Researcher: The target is a DUF2294 family protein from an Actinomycetes bacterium, possibly just one domain of it: MTSEFEIAPDPHAGRAQCISEDMAELYREQFGRTPGTTTTFFPSEDHVLVVLEDSMVPAERRAVQLGNARGVREARLAAQQACAEQFCGIVVAATGREVRAFTSAHDVQADVATEAFVLHPV

The starting binder is a nanobody, numbered sequentially rather than by an antibody scheme: QVQLVESGGGLVRTGGSLRLSCAASGSIVRYNRRKWYRQAPGLQREWIATIYGGGVTLYASSVEGRFTGSRENEETVYLYLNNLEPEDTAVYYCEVRDYETAESYWGQGTQVTVSS

Backbone model:
């Protein structure tokens, strides 16, 4: 099997970088700290996936340590959904395309969040 | 080449209001997001507002409730500054981003001065 590392530059590289930066900013403003890492992928032309790691604040980490992982997860998901317009707005700005569906998740033990977007077909 | 022009700054008394304008033109045509920053003498540049495509907004906590961003069209966004305080004195800058290259473009800035 030969490597495909010589393929053309990723046409989404600039968009992915811009989405990651804007998502990190949104997280800082809405959740109180900038994630340690934010990475954006285009799994297909109609999908965007953002993975954010190390975004929880000390109070949330403490609450998980004290046995309230469920409460922290529920609060995070509610806050993520409350920001749906802003999350979708970031993707619309970078792609020029409307978002058909948006979902959020957060594994509070691993401190990994995801923001996933399905775009309307062109 | 993208060109940005901020305008609408000026001298205003505490409690007053101003409308800043950011007009962008050039090869970047669409619903690029616009960011507003400000910089007071001797301080770091501070992000204050983002206006995304479609007009959705996000604000820094330092200005939320007092400043309002809106998009007029593809070329122009506004930032309404209300209930101004002397601490809001700064040069206000607008930024646009080329999403293909991730390059940022800035205007020259517009001065806002708030007197007591």
């Amino acid at each position: 099997m030969t490597s495909e590392f010589e393929i053309a530059p990723d046409p989404h590289a600039g968009r992915a970088q811009c989405i990651s930066e804007d998502m990190a900013e949104l997280y800082r403003e809405q959740f109180g700290r900038t994630p340690g890492t934010t990475t954006t992928f285009f799994p297909s032309e109609d999908h965007v996936l953002v993975v954010l790691e190390d975004s929880m604040v000390p109070a949330e980490r403490r609450a998980v340590q004290l046995g309230n992982a469920r409460g922290v997860r529920e609060a995070r998901l509610a806050a993520q959904q409350a920001c749906a317009e802003q999350f979708c707005g970031i993707v619309v700005a970078a792609t020029g395309r409307e978002v058909r569906a948006f979902t959020s998740a957060h594994d509070v033990q691993a401190d990994v969040a995801t923001e996933a977007f399905v775009l309307h077909p062109v | 080449q993208v060109q940005l022009v901020e305008s609408g700054g000026g001298l205003v008394r505490t409690g007053g209001s101003l409308r800043l304008s950011c007009a962008a033109s050039g090869s970047i045509v669409r619903y690029n997001r616009r960011k507003w920053y400000r910089q007071a003498p001797g301080l770091q540049r501070e992000w204050i507002a983002t206006i995304y495509g479609g007009g959705v907004t996000l604000y820094a906590s330092s200005v939320e409730g007092r400043f309002t961003g809106s998009r007029e069209n593809e070329e122009t966004v506004y930032l309404y500054l209300n209930n101004l305080e002397p601490e809001d004195t700064a040069v206000y800058y607008c930024e646009v981003r080329d999403y293909e290259t991730a390059e940022s473009y800035w205007g020259q800035g517009t001065q806002v001065t708030v007197s007591s």

How does it sit?

Modeller: Structures and outcomes here are all computed, so every verdict on binding is a prediction. The nanobody lies across a helical face. In CDR1, Arg33 forms a salt bridge with target Asp22, and Lys35 with target Asp22 and Glu25. Framework Trp47 rests on target Glu25 and Glu29. In CDR2, Tyr52, Val56 and Leu58 cover target Leu26, Glu85, Gln86, Gly89 and Ile90. In CDR3, Arg97 pairs with target Glu21, while Tyr99 and Glu100 engage target Arg15.

Researcher: The first trial puts histidine in place of the binder's Arg33, isoleucine in place of Gly53, asparagine in place of Val56 and proline in place of Arg97. What happens to the interaction?

Modeller: It is predicted to loosen greatly, and no reliable pose emerges. Losing the arginines that paired with target Asp22 and Glu21 is a plausible cause, but no single replacement can be blamed.

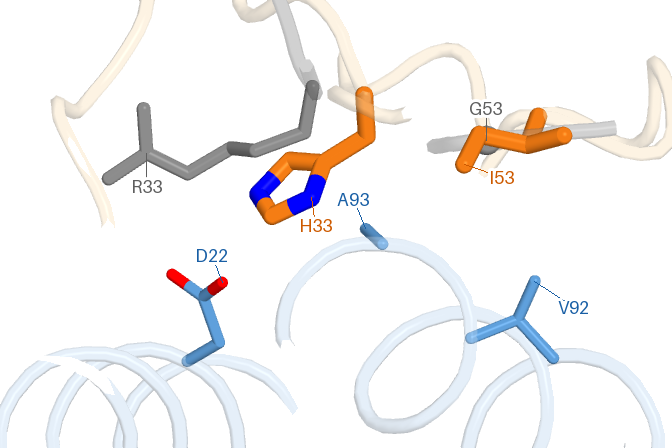
Histidine in place of Arg33 and isoleucine in place of Gly53 near target Asp22, Val92 and Ala93, with old side chains gray, new ones orange and target residues blue. In every panel, a dashed line is a polar contact in that particular model; the discussion ignores those that don't recur across predictions.

Researcher: Take threonine in place of Tyr52, tyrosine in place of Thr57, lysine in place of Arg97 and asparagine in place of Tyr99. Better, worse or a tie?

Modeller: Worse, by prediction. Thr52 gives up the ring's packing on target Gly89 and Ile90, Tyr57 loses a backbone hydrogen bond to target Gln86, and Asn99 leaves target Cys18. Lys97 keeps the salt bridge to target Glu21. Reduced packing may explain the result, though the effects are entangled. The starting design remains the running best.

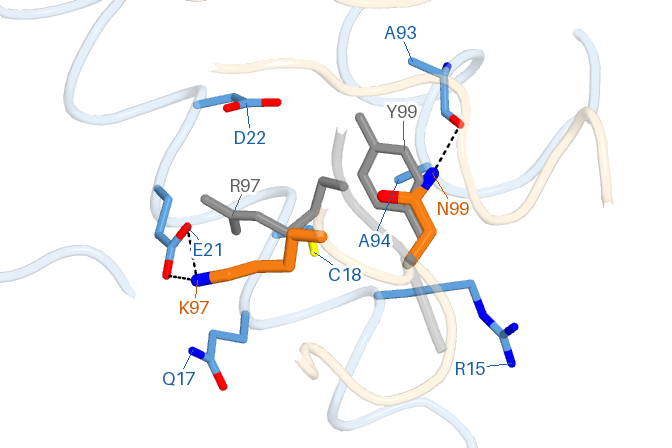
Asparagine in place of Tyr99 and lysine in place of Arg97, with target Arg15, Cys18, Glu21 and Ala93.

Researcher: Is the binder improved by phenylalanine in place of Asn32, asparagine in place of Gly53, leucine in place of Val56 and isoleucine in place of Leu58?

Modeller: It appears so in the predictions, and all four carry forward. Ile58 keeps target Leu26 and adds Gln86 and Ile90. Leu56 shifts from target Glu85 toward Gly89, Asn53 settles against target Ala93, and Phe32 makes no lasting contact. Binder Tyr52 gains a hydrogen bond to target Asp22, although Thr57 loses its bond to target Gln86. Fuller coverage of the largely nonpolar patch probably helps, but the credit belongs to the group.

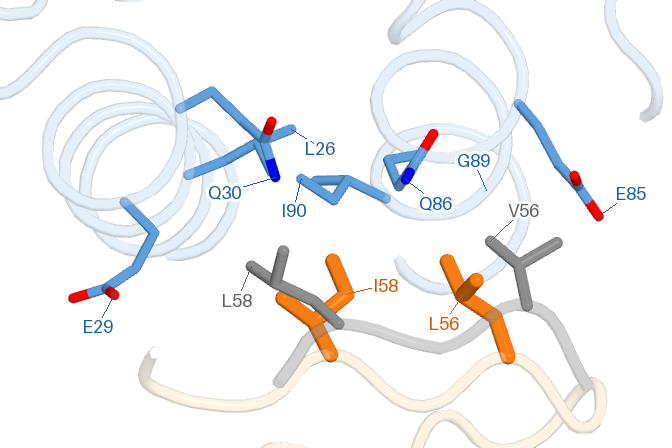
Isoleucine in place of Leu58 and leucine in place of Val56, with target Leu26, Gln86, Gly89 and Ile90.

Researcher: What does arginine in place of Tyr99 do?

Modeller: Nothing notable; the predicted interaction holds, and Tyr99 stays. The backbone hydrogen bond to target Arg15 survives. Arginine trades packing on target Cys18, Ala93 and Ala94 for hydrogen bonds to the alanines' backbone, while binder Phe32 takes up that packing. It also brings positive charge near target Arg15, so gains and costs may cancel.

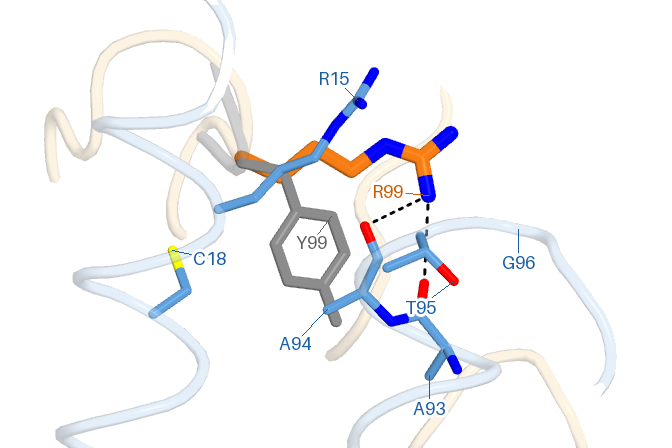
Arginine in place of Tyr99, with target Arg15, Cys18, Ala93 and Ala94.

Researcher: How would you tag valine in place of Arg33?

Modeller: Worse, as modelled. In the running best, Arg33 lies against target Cys18 and forms salt bridges with Glu21 and Asp22. Short, uncharged valine keeps none of this. Binder Tyr99 picks up a hydrogen bond to target Asp22, apparently too little to compensate.

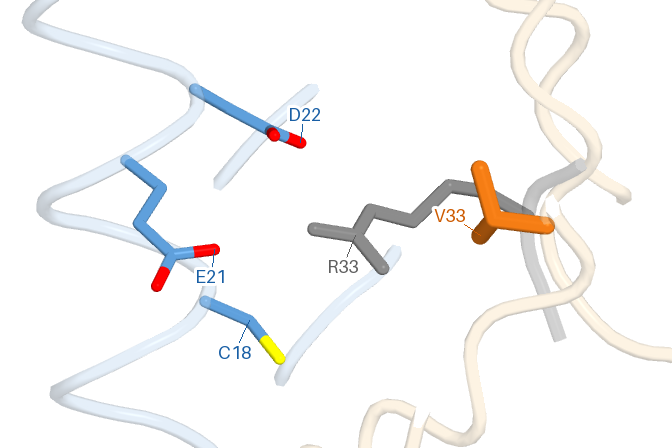
Valine in place of Arg33, with target Cys18, Glu21 and Asp22.

Researcher: Does tryptophan in place of Glu100 improve the binder?

Modeller: It appears not; predicted binding is about the same, so Glu100 stays. Its salt bridge with target Arg15 gives way to packing on target Pro11 and Arg15 and a backbone hydrogen bond with Gly14. This looks like an even exchange.

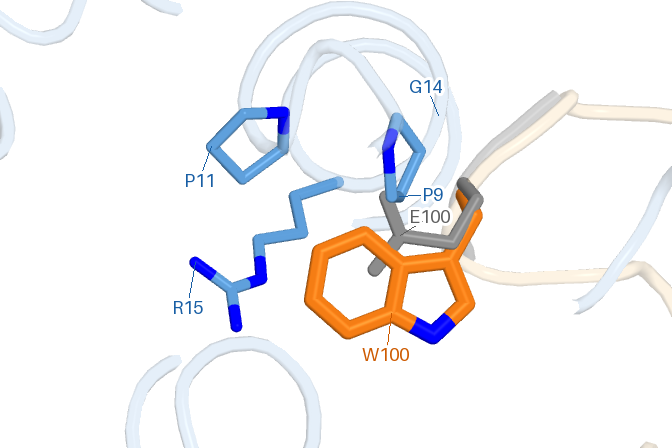
Tryptophan in place of Glu100 near target Pro11, Gly14 and Arg15, with the old binder laid onto the new pose.

Researcher: What does tyrosine in place of Arg33 do to the interaction?

Modeller: It loosens it sharply in the model. Tyrosine hydrogen-bonds to target Asp22, but the salt bridges vanish. Binder Tyr52, Leu56 and Ile58 also shed some packing. Size and a hydrogen bond seem poor substitutes for positive charge here.

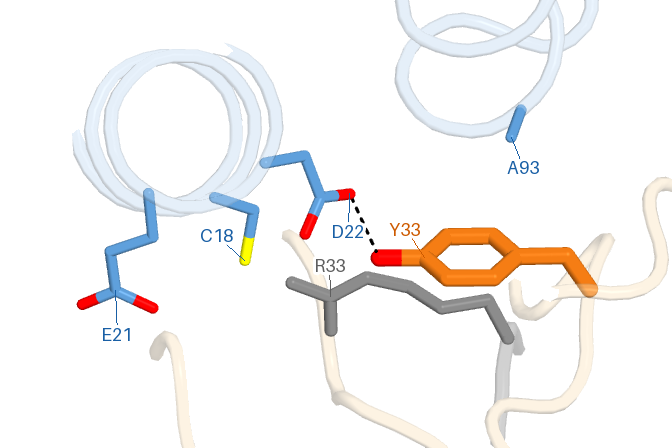
Tyrosine in place of Arg33, with target Cys18, Glu21 and Asp22.

Researcher: And the tag for lysine in place of Arg97, by itself?

Modeller: Better, in the prediction, and Lys97 joins the running best. It preserves the packing on target Cys18 and the salt bridge to Glu21, and now packs against Glu21 too. The slimmer tip may fit more snugly, though so small a contact change explains little. Its earlier companions may have masked the benefit.

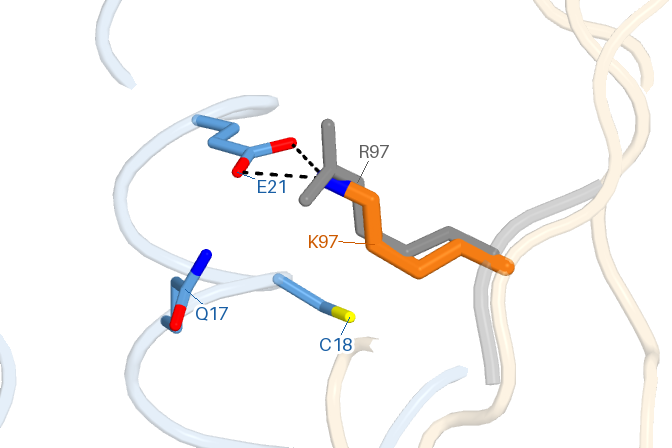
Lysine in place of Arg97, with target Gln17, Cys18 and Glu21.

Researcher: Is serine in place of Arg33 an improvement?

Modeller: It appears not; predicted binding is much worse. Serine holds no contact where arginine reached target Cys18, Glu21 and Asp22, and binder Ser61 loses a hydrogen bond to target Glu29. Valine, tyrosine and serine all lack positive charge, the likeliest common reason for their results.

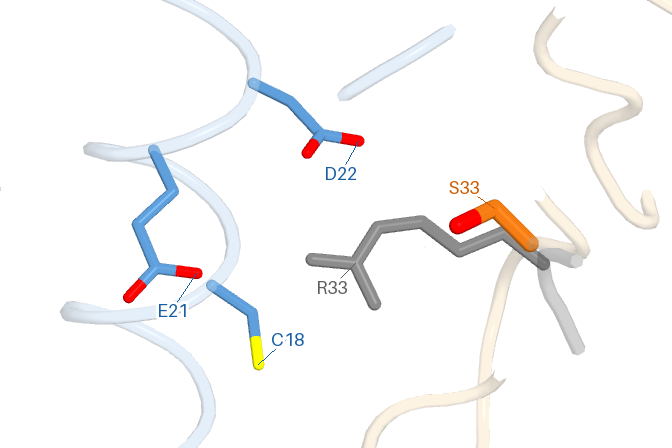
Serine in place of Arg33, with target Cys18, Glu21 and Asp22.

Researcher: What comes of isoleucine in place of Gly54?

Modeller: The modelled interaction tightens, and Ile54 carries forward. Glycine made no stable contact, whereas this CDR2 isoleucine lies on target Gly89, Val92 and Ala93. Binder Phe32 also settles on target Cys18, Ala93 and Ala94 as Tyr99 withdraws from Cys18 and Ala93. Burying previously uncovered nonpolar surface is the probable gain.

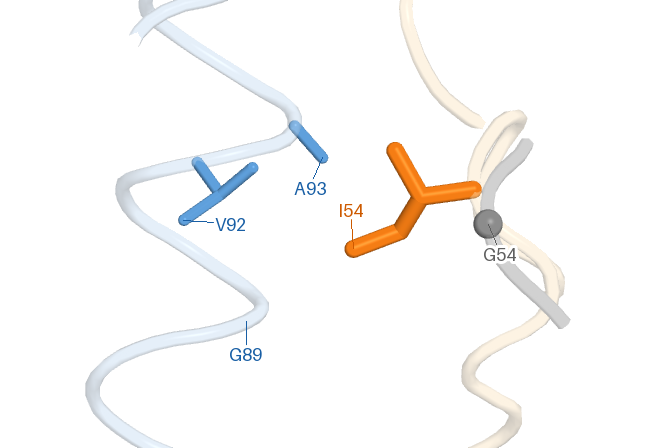
Isoleucine in place of Gly54, with target Gly89, Val92 and Ala93.

Researcher: Better, worse or a tie for phenylalanine in place of Leu56?

Modeller: A predicted tie, so Leu56 stays. The ring keeps target Gly89 and exchanges Gln86 for Ile90. Either hydrophobic side chain seems to cover this spot adequately.

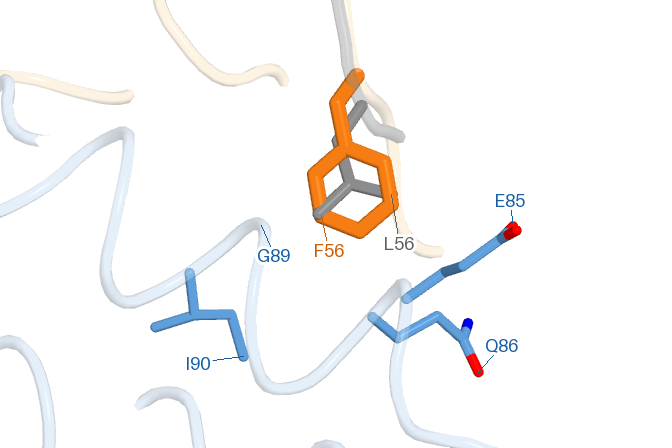
Phenylalanine in place of Leu56, with target Gln86, Gly89 and Ile90.

Researcher: Does the binder benefit from histidine in place of Lys35?

Modeller: It appears not; computed binding worsens greatly. Lysine formed salt bridges with target Asp22 and Glu25, while histidine only grazes Asp22. Binder Phe32 loses its packing too. Shorter and mostly neutral, histidine probably cannot satisfy these acids.

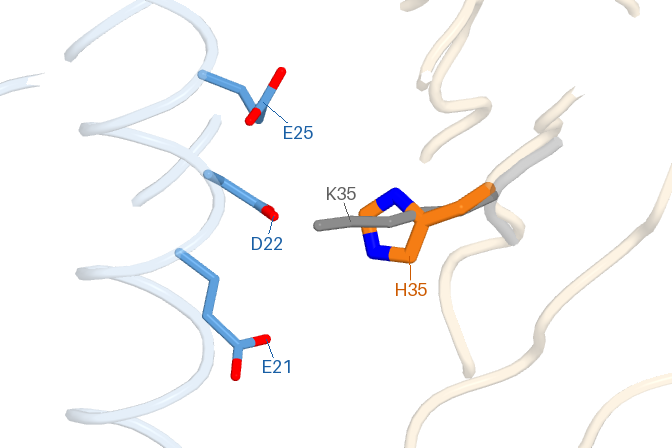
Histidine in place of Lys35, with target Glu21, Asp22 and Glu25.

Researcher: What does threonine in place of Tyr52 do alone?

Modeller: It is expected to loosen the interaction severely. Tyrosine hydrogen-bonded to target Asp22 and packed on Asp22, Ile90 and Ala93, linking the acidic and nonpolar patches. Threonine retains only target Ala93, and binder Phe32 again loses its packing. Threonine has a hydroxyl too, but seemingly lacks the reach and bulk.

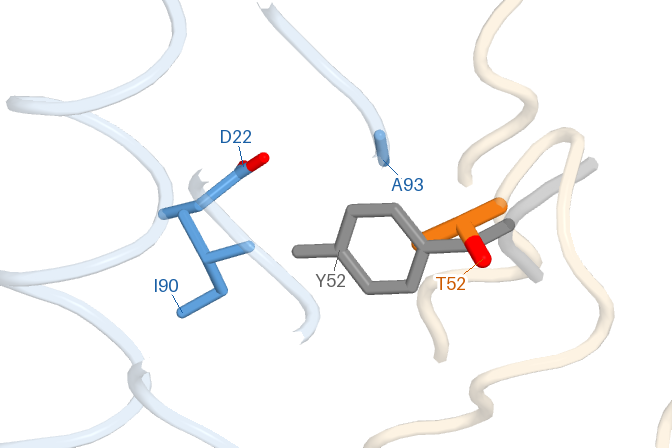
Threonine in place of Tyr52, with target Asp22, Ile90 and Ala93.

Researcher: How do you tag valine in place of Lys35, arginine in place of Tyr52, glutamate in place of Asp98 and asparagine in place of Tyr99 together?

Modeller: Far worse by prediction, with no trustworthy pose. Previously, Asp98 only brushed target Cys18 and Tyr99 held target Arg15. The single replacements make the loss of Lys35 and Tyr52 the likelier causes, but this trial cannot separate them.

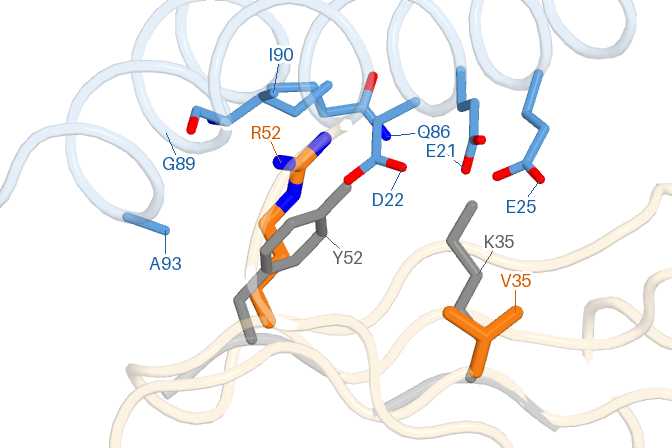
Arginine in place of Tyr52 and valine in place of Lys35 near target Asp22, Glu25 and Ile90, with the variant laid onto the earlier design's pose.

Researcher: Is the binder improved by arginine in place of Leu56?

Modeller: It appears not; modelled binding is far weaker. Arginine gains a salt bridge with target Glu85 and keeps Gly89, but loses leucine's packing on Gln86. Since phenylalanine was tolerated, this spot may prefer nonpolar cover, with the salt bridge failing to repay the cost of stripping water from the charge. The contacts alone don't explain so large a drop.

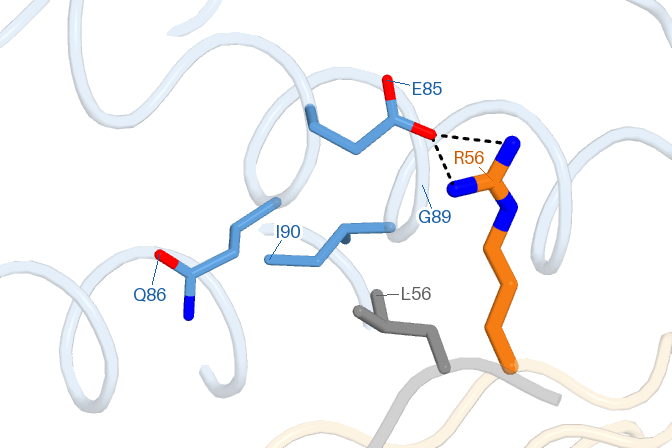
Arginine in place of Leu56, with target Glu85, Gln86 and Gly89.

Researcher: What happens with leucine in place of Lys35, serine in place of Thr50, isoleucine in place of Leu56 and glycine in place of Ile58?

Modeller: The predicted interaction loosens drastically, and the pose is too uncertain to read. Thr50 only skimmed target Glu25. The variant lacks Lys35's charge and the Ile58 side chain that covered target Leu26, Gln86 and Ile90, and either loss could matter.

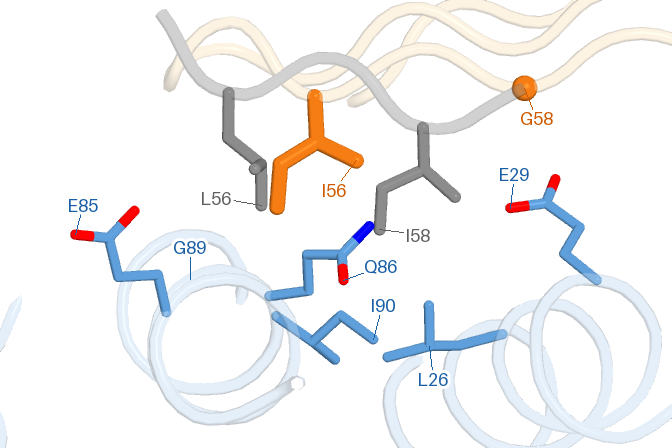
Isoleucine in place of Leu56 and glycine in place of Ile58, with target Leu26, Gln86, Gly89 and Ile90.

Researcher: And the tag for phenylalanine in place of Tyr59?

Modeller: A tie in the model, so Tyr59 stays. Either ring makes only glancing contact with target Glu29, suggesting the hydroxyl contributes little.

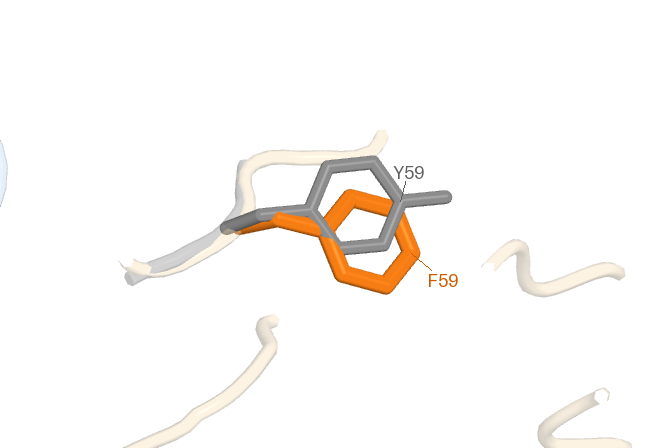
Phenylalanine in place of Tyr59, with no target residue close enough to be drawn.

Researcher: Which design is best overall?

Modeller: The one carrying Phe32, Asn53, Ile54, Leu56, Ile58 and Lys97. It has a confident modelled interface and is predicted to bind far better than the start: QVQLVESGGGLVRTGGSLRLSCAASGSIVRYFRRKWYRQAPGLQREWIATIYNIGLTIYASSVEGRFTGSRENEETVYLYLNNLEPEDTAVYYCEVKDYETAESYWGQGTQVTVSS

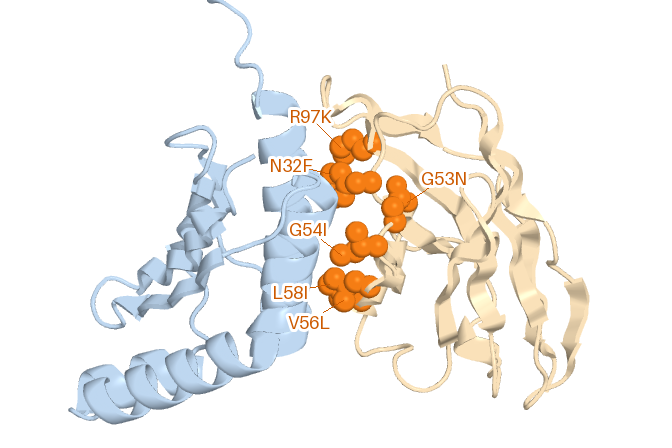
The whole final complex, with the target pale blue, the binder pale orange and side chains that differ from the start as orange spheres.

Researcher: What does this target want from a binder?

Modeller: The predictions favor long, positive side chains facing target Glu21, Asp22 and Glu25: the binder's Arg33, Lys35 and Lys97, with lysine preferred over arginine at 97. They favor tyrosine at binder position 52, spanning target Asp22 and Ile90. Over the target's Leu26 and its helix from Gln86 to Ala94, they favor hydrophobic cover from Ile54, Leu56 or Phe56, Ile58 and Phe32, although Ile58 and Phe32 were never introduced alone. Binder positions 59, 99 and 100 tolerate the single replacements tried. The predictions argue against removing the charge at 33 or 35, shrinking Tyr52, or putting arginine at 56, even when it gains a salt bridge.